Biochemist: The target is a YCII-related domain-containing protein from Cohnella: MADFIVELPVLDASKAEKHLKAHIEFLDRLRESGVVLANGRFADGSGGLVIYRGESRESVQELVERDPFVANGVRSYIIREWLAKWGAGPSAARDLSGH

The starting antibody Fv, numbered sequentially along each chain, is: VH: DVQLQESGPSLVKPSQTLSLTCSVTGDSISNSLWSWIRKFPGNRLEYMGYVAGNGRTYYNPSLKSRISITRDTSKNQYYLDLNSVTTEDTATYYCANMNRGYWGQGTLVTVSA VL: DIVLTQSPATLSVTPGNSVSLSCRASQSIEEYLHWYQQKSHESPRLLIKAASYRNSGIPSRFSGSGSGTDFTLSINSVETEDFGMYFCQQFYSLPRTFGGGTKLEIK

Predicted structure:
């Protein structure tokens, strides 16, 4: 298992309203399963960030391409493996609960 | 930091293909969207299109099927080809990562007989 | 395509005075607007992101405001290095479009 930073830069915001509900639901399900550790929008409106935990870059890319914002051209994506050091907080609590 | 630099001919004859290279240093072109923009005489700017790190492209419909944007990740370069040029394609051409605010210095391309 | 109309086309100012530059969009673009500065023989410089967020390294005398269709770039106490062209650019939709520019020049 590895951690991946996935940026979702704005591509076509005019399509966002149509796909927003499905995008939120997609990320909610993945956060509930622990596949997404965190997500949010950048304050400057440039897009969003999603932290994935997965087996490989390829497996994360398959999930990212199923994001309704990606599939429908609202946002693009950039995937980078991240050798994270986690502090105390949501990821640490989730790891404990996953025992 | 990220630097972008345009290169290519400064003079192209009508009906030929205008071909430019953008060389990128300080970041991998496999990470982000990489655009071409041109500035006409009189300061009008036109967005031409992009290539993504995964090879996906977008082209401004105003350029119809004349434009192609490609990339070579091993050289960390991306390219503009604009076919069948006319004198109306005379402009300063910029490569840019618009999401990050990085622009090349620009290269003037004149189309004349 | 979304049309951005900048006004005035030219703005003459004495250094030390403050100015405001206008950009109006042909439809709502929410906050998806950038401001650029371009001096002669230089590349565009990103000043303000998403209507109001100053880009890294941009002096605090630059600020942006507005949403929807009406946007303003303000320069408080203009300095001699601020003269040049200013463009707005929308990133709400594709294709990206630019305003016609405002030339800021010494009075």
């Amino acid at each position: 298992m590895a951690d991946f930073i996935v940026e979702l830069p704005v591509l076509d915001a005019s399509k966002a309203e149509k796909h927003l509900k499905a995008h939120i639901e997609f990320l909610d399900r993945l956060r509930e399963s622990g596949v997404v550790l965190a997500n949010g929008r950048f304050a400057d409106g440039s897009g969003g960030l999603v932290i994935y935990r997965g087996e490989s870059r390829e497996s994360v890319q398959e999930l990212v391409e199923r994001d309704p914002f990606v599939a429908n051209g609202v946002r693009s994506y950039i995937i980078r493996e991240w050798l994270a050091k986690w502090g105390a907080g949501p990821s640490a609590a989730r790891d404990l609960s996953g025992h | 930091d990220v630097q972008l630099q345009e290169s290519g001919p400064s003079l192209v004859k009508p009906s030929q293909t205008l071909s430019l290279t953008c060389s990128v240093t300080g970041d991998s072109i496999s990470n982000s969207l990489w655009s071409w923009i041109r500035k006409f005489p009189g300061n009008r700017l036109e967005y031409m299109g992009y290539v993504a790190g995964n090879g996906r492209t977008y082209y401004n419909p105003s350029l119809k099927s004349r434009i192609s944007i490609t990339r070579d990740t091993s050289k960390n370069q991306y390219y503009l080809d604009l076919n069948s040029v006319t004198t109306e394609d005379t402009a300063t051409y910029y490569c840019a990562n618009m999401n990050r605010g990085y622009w090349g210095q620009g290269t003037l391309v004149t189309v004349s007989a | 395509d979304i049309v951005l109309t900048q006004s005035p086309a030219t703005l003459s100012v004495t250094p030390g005075n403050s100015v405001s530059l206008s950009c109006r969009a042909s439809q709502s673009i929410e906050e998806y607007l950038h401001w650029y500065q371009q001096k002669s023989h230089e590349s565009p410089r990103l000043l303000i992101k998403a209507a109001s967020y100053r880009n890294s390294g941009i002096p605090s005398r630059f600020s942006g405001s507005g949403s929807g269709t009406d946007f303003t770039l303000s320069i408080n106490s203009v300095e001699t290095e601020d003269f040049g062209m200013y463009f707005c650019q929308q990133f709400y939709s594709l294709p990206r479009t630019f305003g016609g520019g405002t030339k800021l020049e010494i009075k």

Structural biologist: The structures and effects on binding all come from a prediction model, so they are plausible estimates rather than measurements.

Biochemist: What happens with heavy-chain R100K and light-chain Y53R?

Structural biologist: The calculation disfavors the pair. In CDR-H3, Arg100 forms a salt bridge with target Glu7, which the shorter lysine fails to keep. In CDR-L2, Arg53 preserves the tyrosine's hydrogen bond to the target's Ala43 backbone and its contact with Asp44, but stops packing against Ala43. Either change could be responsible.

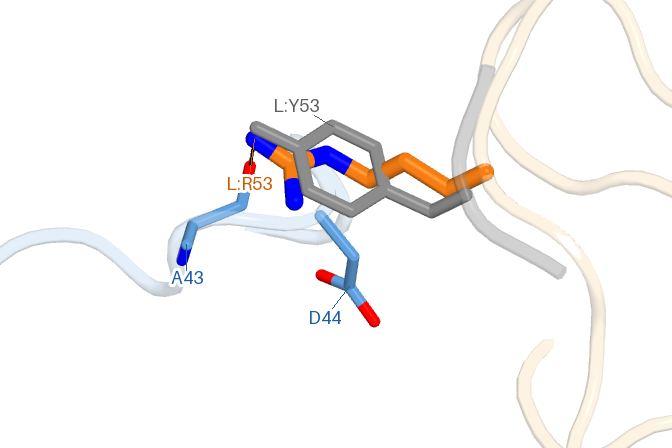
Light-chain Y53R, with the old side chain gray, the new one orange, and target Ala43 and Asp44 blue. Each close-up shows one of several predicted models, with close polar atoms joined by dashes; the description keeps to bonds found in a majority of the models.

Biochemist: And heavy-chain S30T with N31D, in CDR-H1?

Structural biologist: The modelled interaction is about the same, so the starting design remains the incumbent. Heavy-chain Asp31 keeps the asparagine's contact with target Ile78, adding a salt bridge to Arg57, packing against Tyr77 and a hydrogen bond to the Ile79 backbone. Heavy-chain Thr30 only grazes the target. The cost of stripping water from a carboxylate may offset the new bonds.

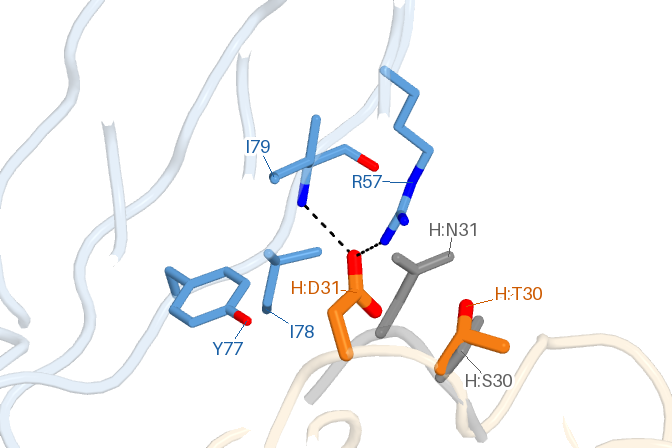
Heavy-chain N31D and S30T near target Arg57, Tyr77, Ile78 and Ile79, with the old binder overlaid on the new pose.

Biochemist: What about heavy-chain N54E and R56G, in CDR-H2?

Structural biologist: The calculation has no real preference, and the incumbent stays. Either residue at heavy-chain 54 merely brushes target Tyr77, while glycine removes the arginine's faint contacts with target Glu65 and Val70. In this pose, there seems little to lose.

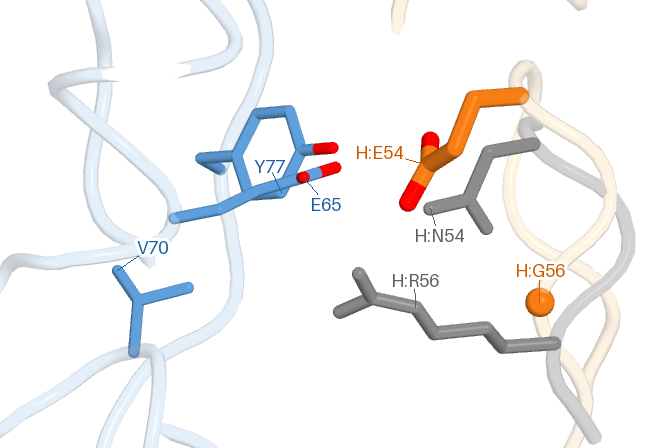
Heavy-chain N54E and R56G beside target Glu65, Val70 and Tyr77.

Biochemist: How does heavy-chain N31S fare with light-chain A50H and Y53N?

Structural biologist: The modelled interaction gets weaker. Light-chain His50 reaches farther than alanine, bonding to the target's Asp44 backbone and resting on Gly45. However, light-chain Asn53 loses the tyrosine's hold on target Ala43 and Asp44, and heavy-chain Ser31 scarcely reaches target Ile78. Those losses may outweigh the gain.

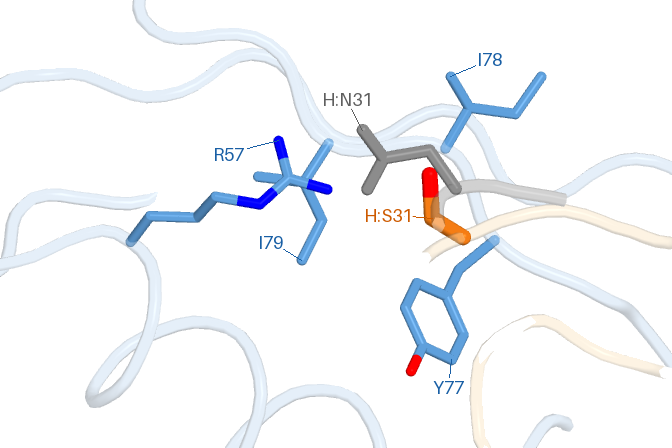
Heavy-chain N31S near target Arg57, Tyr77, Ile78 and Ile79, with the old binder overlaid on the new pose.

Biochemist: What do heavy-chain L33V and N99E do?

Structural biologist: This variant is favored by the calculation and becomes the incumbent. In CDR-H1, Leu33 lies against target Ser76, whereas valine meets target Leu11. In CDR-H3, Glu99 replaces a barely engaged asparagine, packing against target Pro9 and hydrogen-bonding to Ser76. Heavy-chain Ser32 also gains a backbone-to-backbone bond with target Tyr77. The smaller valine may let these strands sit closer, though neither change is isolated.

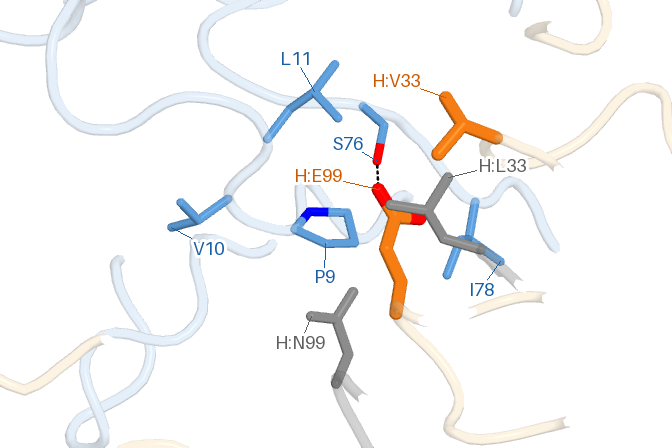
Heavy-chain N99E and L33V among target Pro9, Val10, Leu11, Ser76 and Ile78.

Biochemist: And heavy-chain S30R and Y50R with light-chain Y53F?

Structural biologist: They are strongly disfavored by the calculation. The variant has no reliable placement on the target, so its contacts cannot explain why. In the incumbent, heavy-chain Tyr50 covers target Leu11, a nonpolar neighbor that might suit arginine poorly.

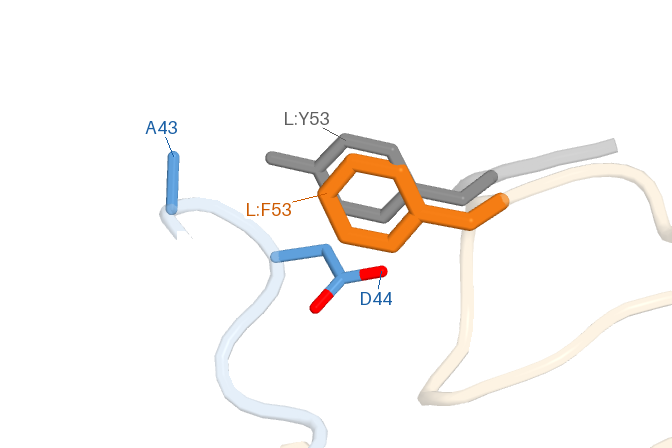
Light-chain Y53F with target Ala43 and Asp44.

Biochemist: What comes of heavy-chain V33I and E99W?

Structural biologist: The modelled interaction holds level, and neither is kept. Heavy-chain Ile33 shifts from target Leu11 to Pro9 and Ser76. The tryptophan gives up glutamate's hydrogen bond but spreads across target Glu7, Pro9, Phe42, Ser46 and Ile78. Meanwhile, heavy-chain Asn31 lets go of target Ile78 and Ile79, perhaps cancelling the extra packing.

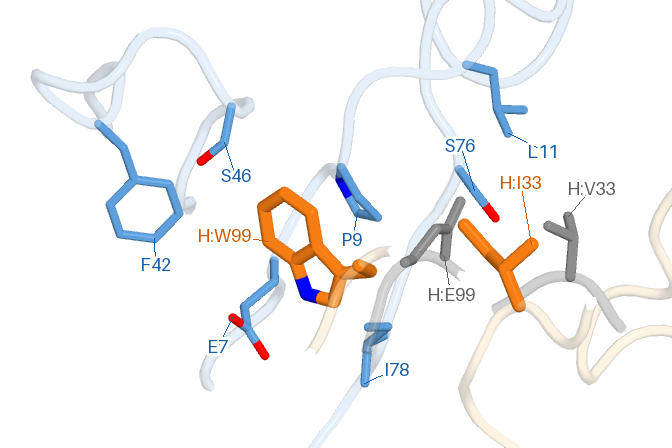
Heavy-chain E99W and V33I amid target Glu7, Pro9, Leu11, Phe42, Ser46, Ser76 and Ile78.

Biochemist: How about heavy-chain V33M and N54M?

Structural biologist: The calculation disfavors them. Heavy-chain Met33 still meets target Leu11. Heavy-chain Met54 lies against target Gln61 and Glu65 but cannot donate the hydrogen bond that asparagine now makes to Glu65. The bond from heavy-chain Glu99 to target Ser76 also disappears. Extra bulk or lost polar contacts could contribute.

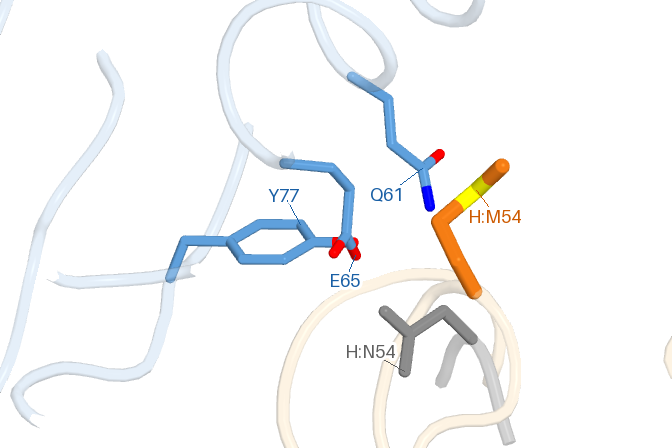
Heavy-chain N54M beside target Gln61, Glu65 and Tyr77.

Biochemist: What happens with heavy-chain S30T and light-chain R96Y?

Structural biologist: The modelled interaction gets stronger, and both carry forward. In CDR-L3, Tyr96 bonds to the target's Leu11 backbone just as arginine does, while heavy-chain Thr30 stays peripheral. Heavy-chain Arg100 trades contact with target Ile78 for the Glu7 salt bridge. A neutral aromatic donor may be easier to bury than a charged one, but the contacts don't settle it.

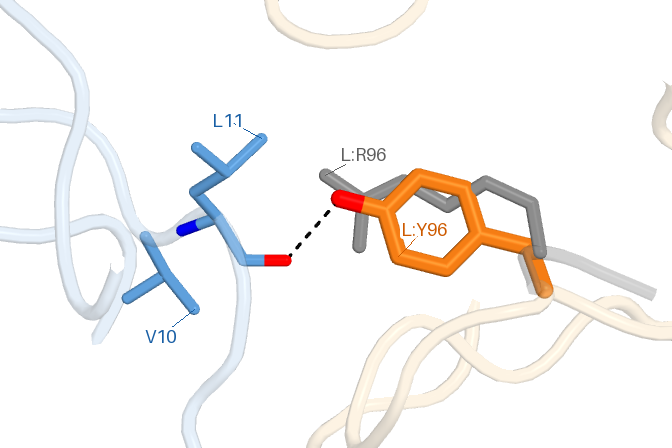
Light-chain R96Y next to target Val10 and Leu11.

Biochemist: And heavy-chain A52M and Y58F with light-chain Y92W?

Structural biologist: The calculation favors this variant, making it the incumbent. In CDR-H2, Met52 reaches target Ser76 and Tyr77, where alanine has no stable contact. Neither residue at heavy-chain 58 engages the target. Light-chain Trp92 keeps the tyrosine's packing and backbone bonds with target Ala13 and Ser14. Methionine filling a gap is a plausible, unisolated cause, and the gain comes despite heavy-chain Arg100 losing its salt bridge.

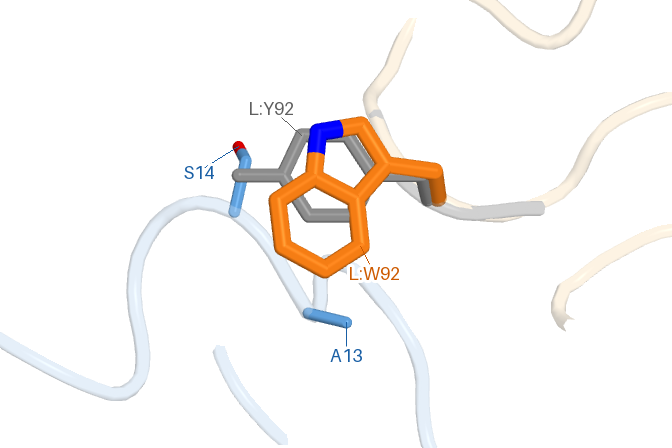
Light-chain Y92W against target Ala13 and Ser14.

Biochemist: What about heavy-chain N31W and S32L?

Structural biologist: The modelled interaction gets much weaker. Both new side chains touch target Ile78, but heavy-chain 31 loses its hydrogen bonds to target Arg57 and the Ile79 backbone, and heavy-chain 32 loses its backbone pairing with target Tyr77. Bulky residues probably keep CDR-H1 from lining up along this strand.

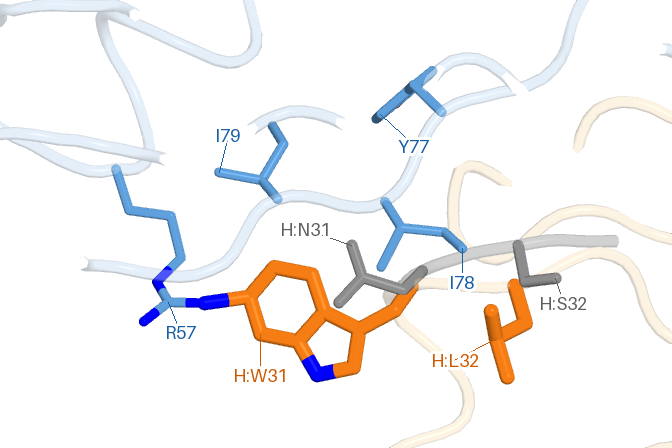
Heavy-chain N31W and S32L near target Arg57, Tyr77, Ile78 and Ile79.

Biochemist: How do heavy-chain Y50D and R56E fare with light-chain Y96L?

Structural biologist: The calculation disfavors them by a wide margin. None of the replacements holds a stable contact. Target Leu11 loses both the heavy-chain Tyr50 ring and the bond from light-chain Tyr96. Also gone are the bonds heavy-chain Arg56 now makes to the target backbone at Val70 and Ala71, which glutamate cannot donate.

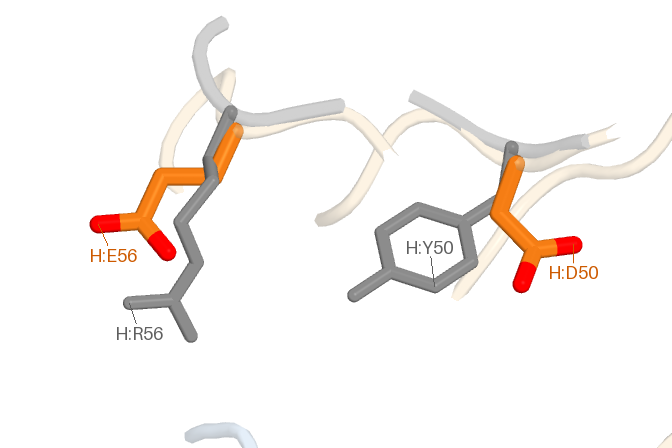
Heavy-chain R56E and Y50D, with the old binder overlaid on the new pose and no target residue near enough to draw.

Biochemist: And heavy-chain R56P with light-chain L94W?

Structural biologist: The modelled interaction is far weaker, with no trustworthy pose to interpret. Proline cannot supply the arginine's hydrogen bonds and may distort CDR-H2, while tryptophan might crowd the spot where light-chain Leu94 meets target Asp12. Both ideas are conjecture.

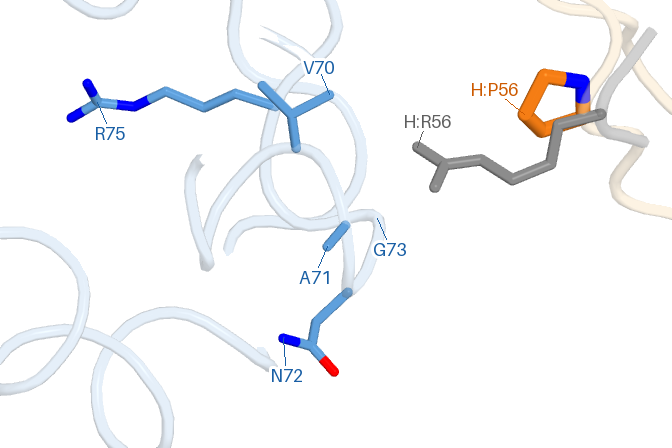
Heavy-chain R56P, overlaid on the incumbent's pose, near target Val70, Ala71, Asn72, Gly73 and Arg75.

Biochemist: What do light-chain W92A and L94G do in CDR-L3?

Structural biologist: They are heavily disfavored by the calculation. Light-chain Ala92 keeps the backbone bonds to target Ala13 and Ser14, and light-chain Gly94 adds one to target Asp12, but the packing against all three vanishes. Some CDR-H2 hydrogen bonds go too. Backbone pairing alone appears insufficient, and glycine may also loosen the loop.

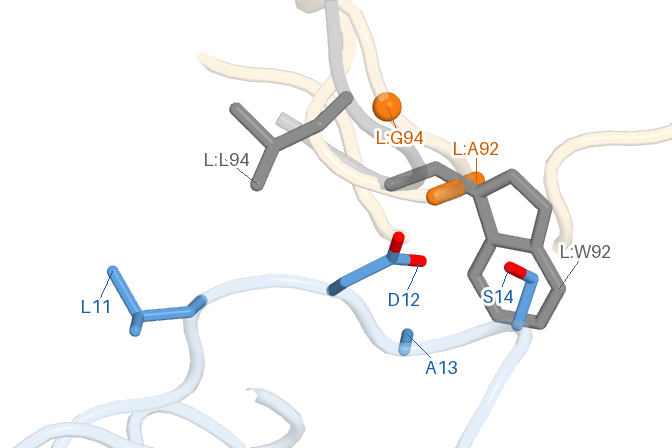
Light-chain W92A and L94G along target Leu11, Asp12, Ala13 and Ser14.

Biochemist: How about heavy-chain S32N and N54S?

Structural biologist: The calculation finds little difference, so the incumbent stands. Heavy-chain Asn32 preserves serine's pairing with target Tyr77 and contact with Ile78. Heavy-chain Ser54 loses the hydrogen bond to target Glu65, and heavy-chain Glu99 loses its bond to target Ser76, suggesting neither bond is essential.

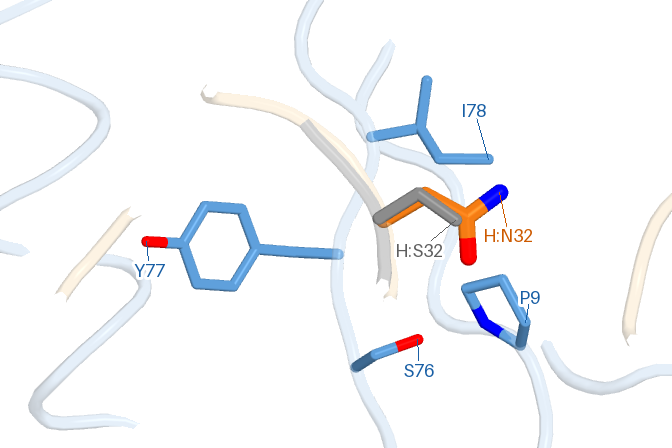
Heavy-chain S32N beside target Pro9, Ser76, Tyr77 and Ile78.

Biochemist: What comes of heavy-chain R56K and light-chain W92Y?

Structural biologist: The modelled interaction is essentially unchanged, and neither is adopted. Lysine, another long, positive donor, keeps the bonds to the target's Val70 and Ala71 backbone. Tyrosine covers target Ala13 and Ser14 as tryptophan does, so either ring seems adequate.

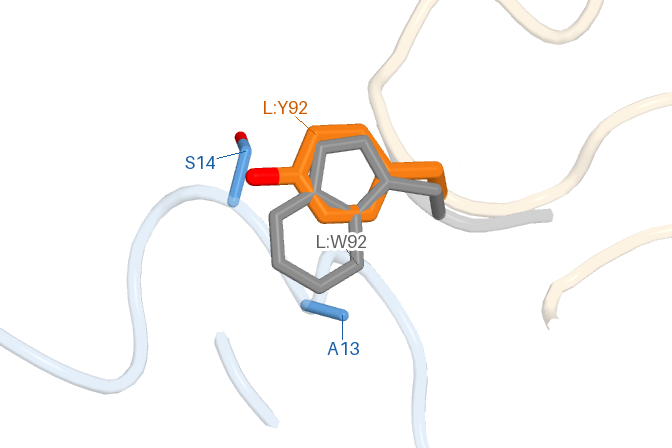
Light-chain W92Y against target Ala13 and Ser14.

Biochemist: And heavy-chain S32T with Y50L?

Structural biologist: This variant is disfavored by the calculation. Threonine keeps serine's contacts with target Tyr77 and Ile78, but leucine only skims target Leu11, where tyrosine packs. Heavy-chain Met52 loses target Tyr77, and light-chain Leu94 shifts from target Asp12 to Leu11. The missing ring is the likelier cause, though threonine may contribute.

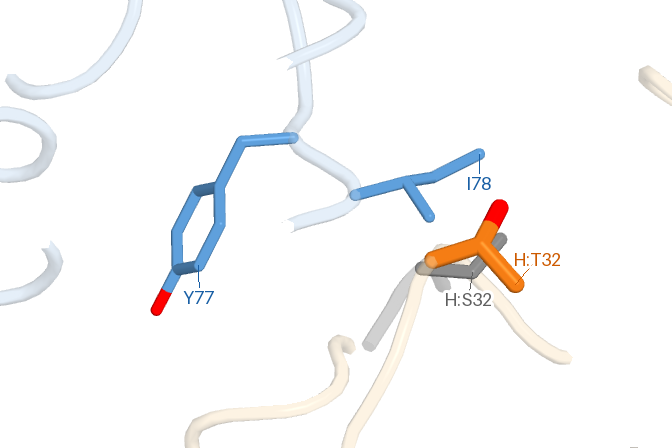
Heavy-chain S32T next to target Tyr77 and Ile78.

Biochemist: What happens with heavy-chain R56F and light-chain Y32Q?

Structural biologist: The modelled interaction gets weaker. Phenylalanine has no donor to replace arginine's and finds no lasting contact. In CDR-L1, Gln32 keeps the tyrosine's contact with target Ala13 but loses Val10, and light-chain Phe91 loses that valine too. Either loss could matter.

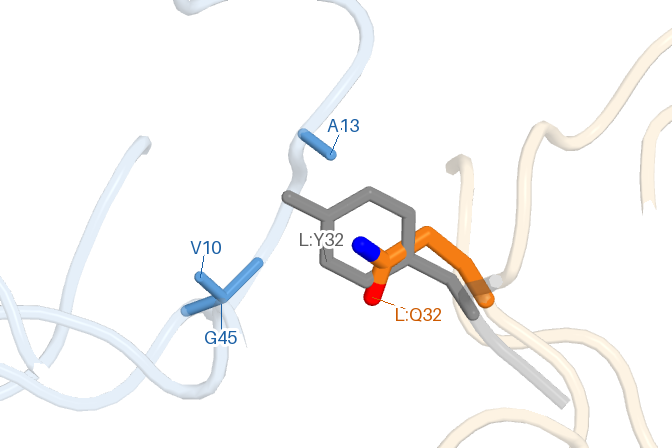
Light-chain Y32Q near target Val10, Ala13 and Gly45.

Biochemist: Which design comes out best overall?

Structural biologist: The incumbent, with heavy-chain S30T, L33V, A52M, Y58F and N99E and light-chain Y92W and R96Y. The calculation favors it greatly over the start and predicts its interface confidently. Its sequence is: VH: DVQLQESGPSLVKPSQTLSLTCSVTGDSITNSVWSWIRKFPGNRLEYMGYVMGNGRTFYNPSLKSRISITRDTSKNQYYLDLNSVTTEDTATYYCANMERGYWGQGTLVTVSA VL: DIVLTQSPATLSVTPGNSVSLSCRASQSIEEYLHWYQQKSHESPRLLIKAASYRNSGIPSRFSGSGSGTDFTLSINSVETEDFGMYFCQQFWSLPYTFGGGTKLEIK

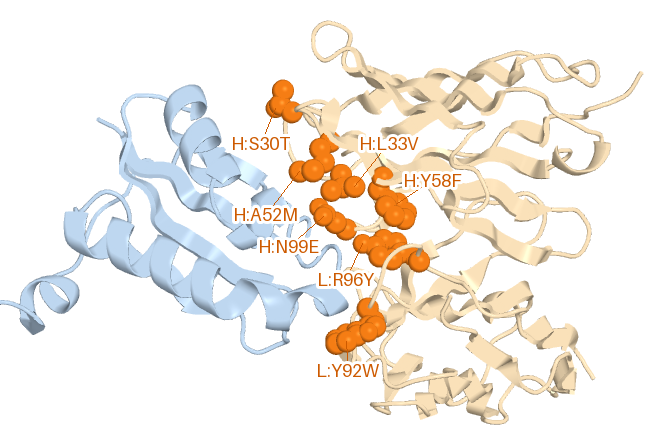
The whole final complex, with the target pale blue, the binder pale orange and side chains that differ from the start as orange spheres.

Biochemist: So what does this target want from a binder?

Structural biologist: The predictions favor aromatic cover for the target loop from Val10 to Ser14. That means light-chain Tyr32 and Phe91 on target Val10, heavy-chain Tyr50 and Val33 on target Leu11, and light-chain Tyr96 bonding to that leucine's backbone. Light-chain 92 suits tryptophan or tyrosine, with light-chain Leu94 packing nearby.

Along target Ser76 to Ile79, they favor compact polar residues at heavy-chain 31 and 32 that preserve the backbone bonds, alongside heavy-chain Met52. Heavy-chain 99 can reach target Pro9 as glutamate or tryptophan. At heavy-chain 56, arginine or lysine serves the target backbone at Val70 and Ala71.

Changes come in groups, so single-position lessons are inferences. Still, the predictions argue against bulk at heavy-chain 31 and 32, replacing heavy-chain Tyr50, removing the donor at heavy-chain 56 once it is engaged, and stripping side chains from light-chain 92 and 94.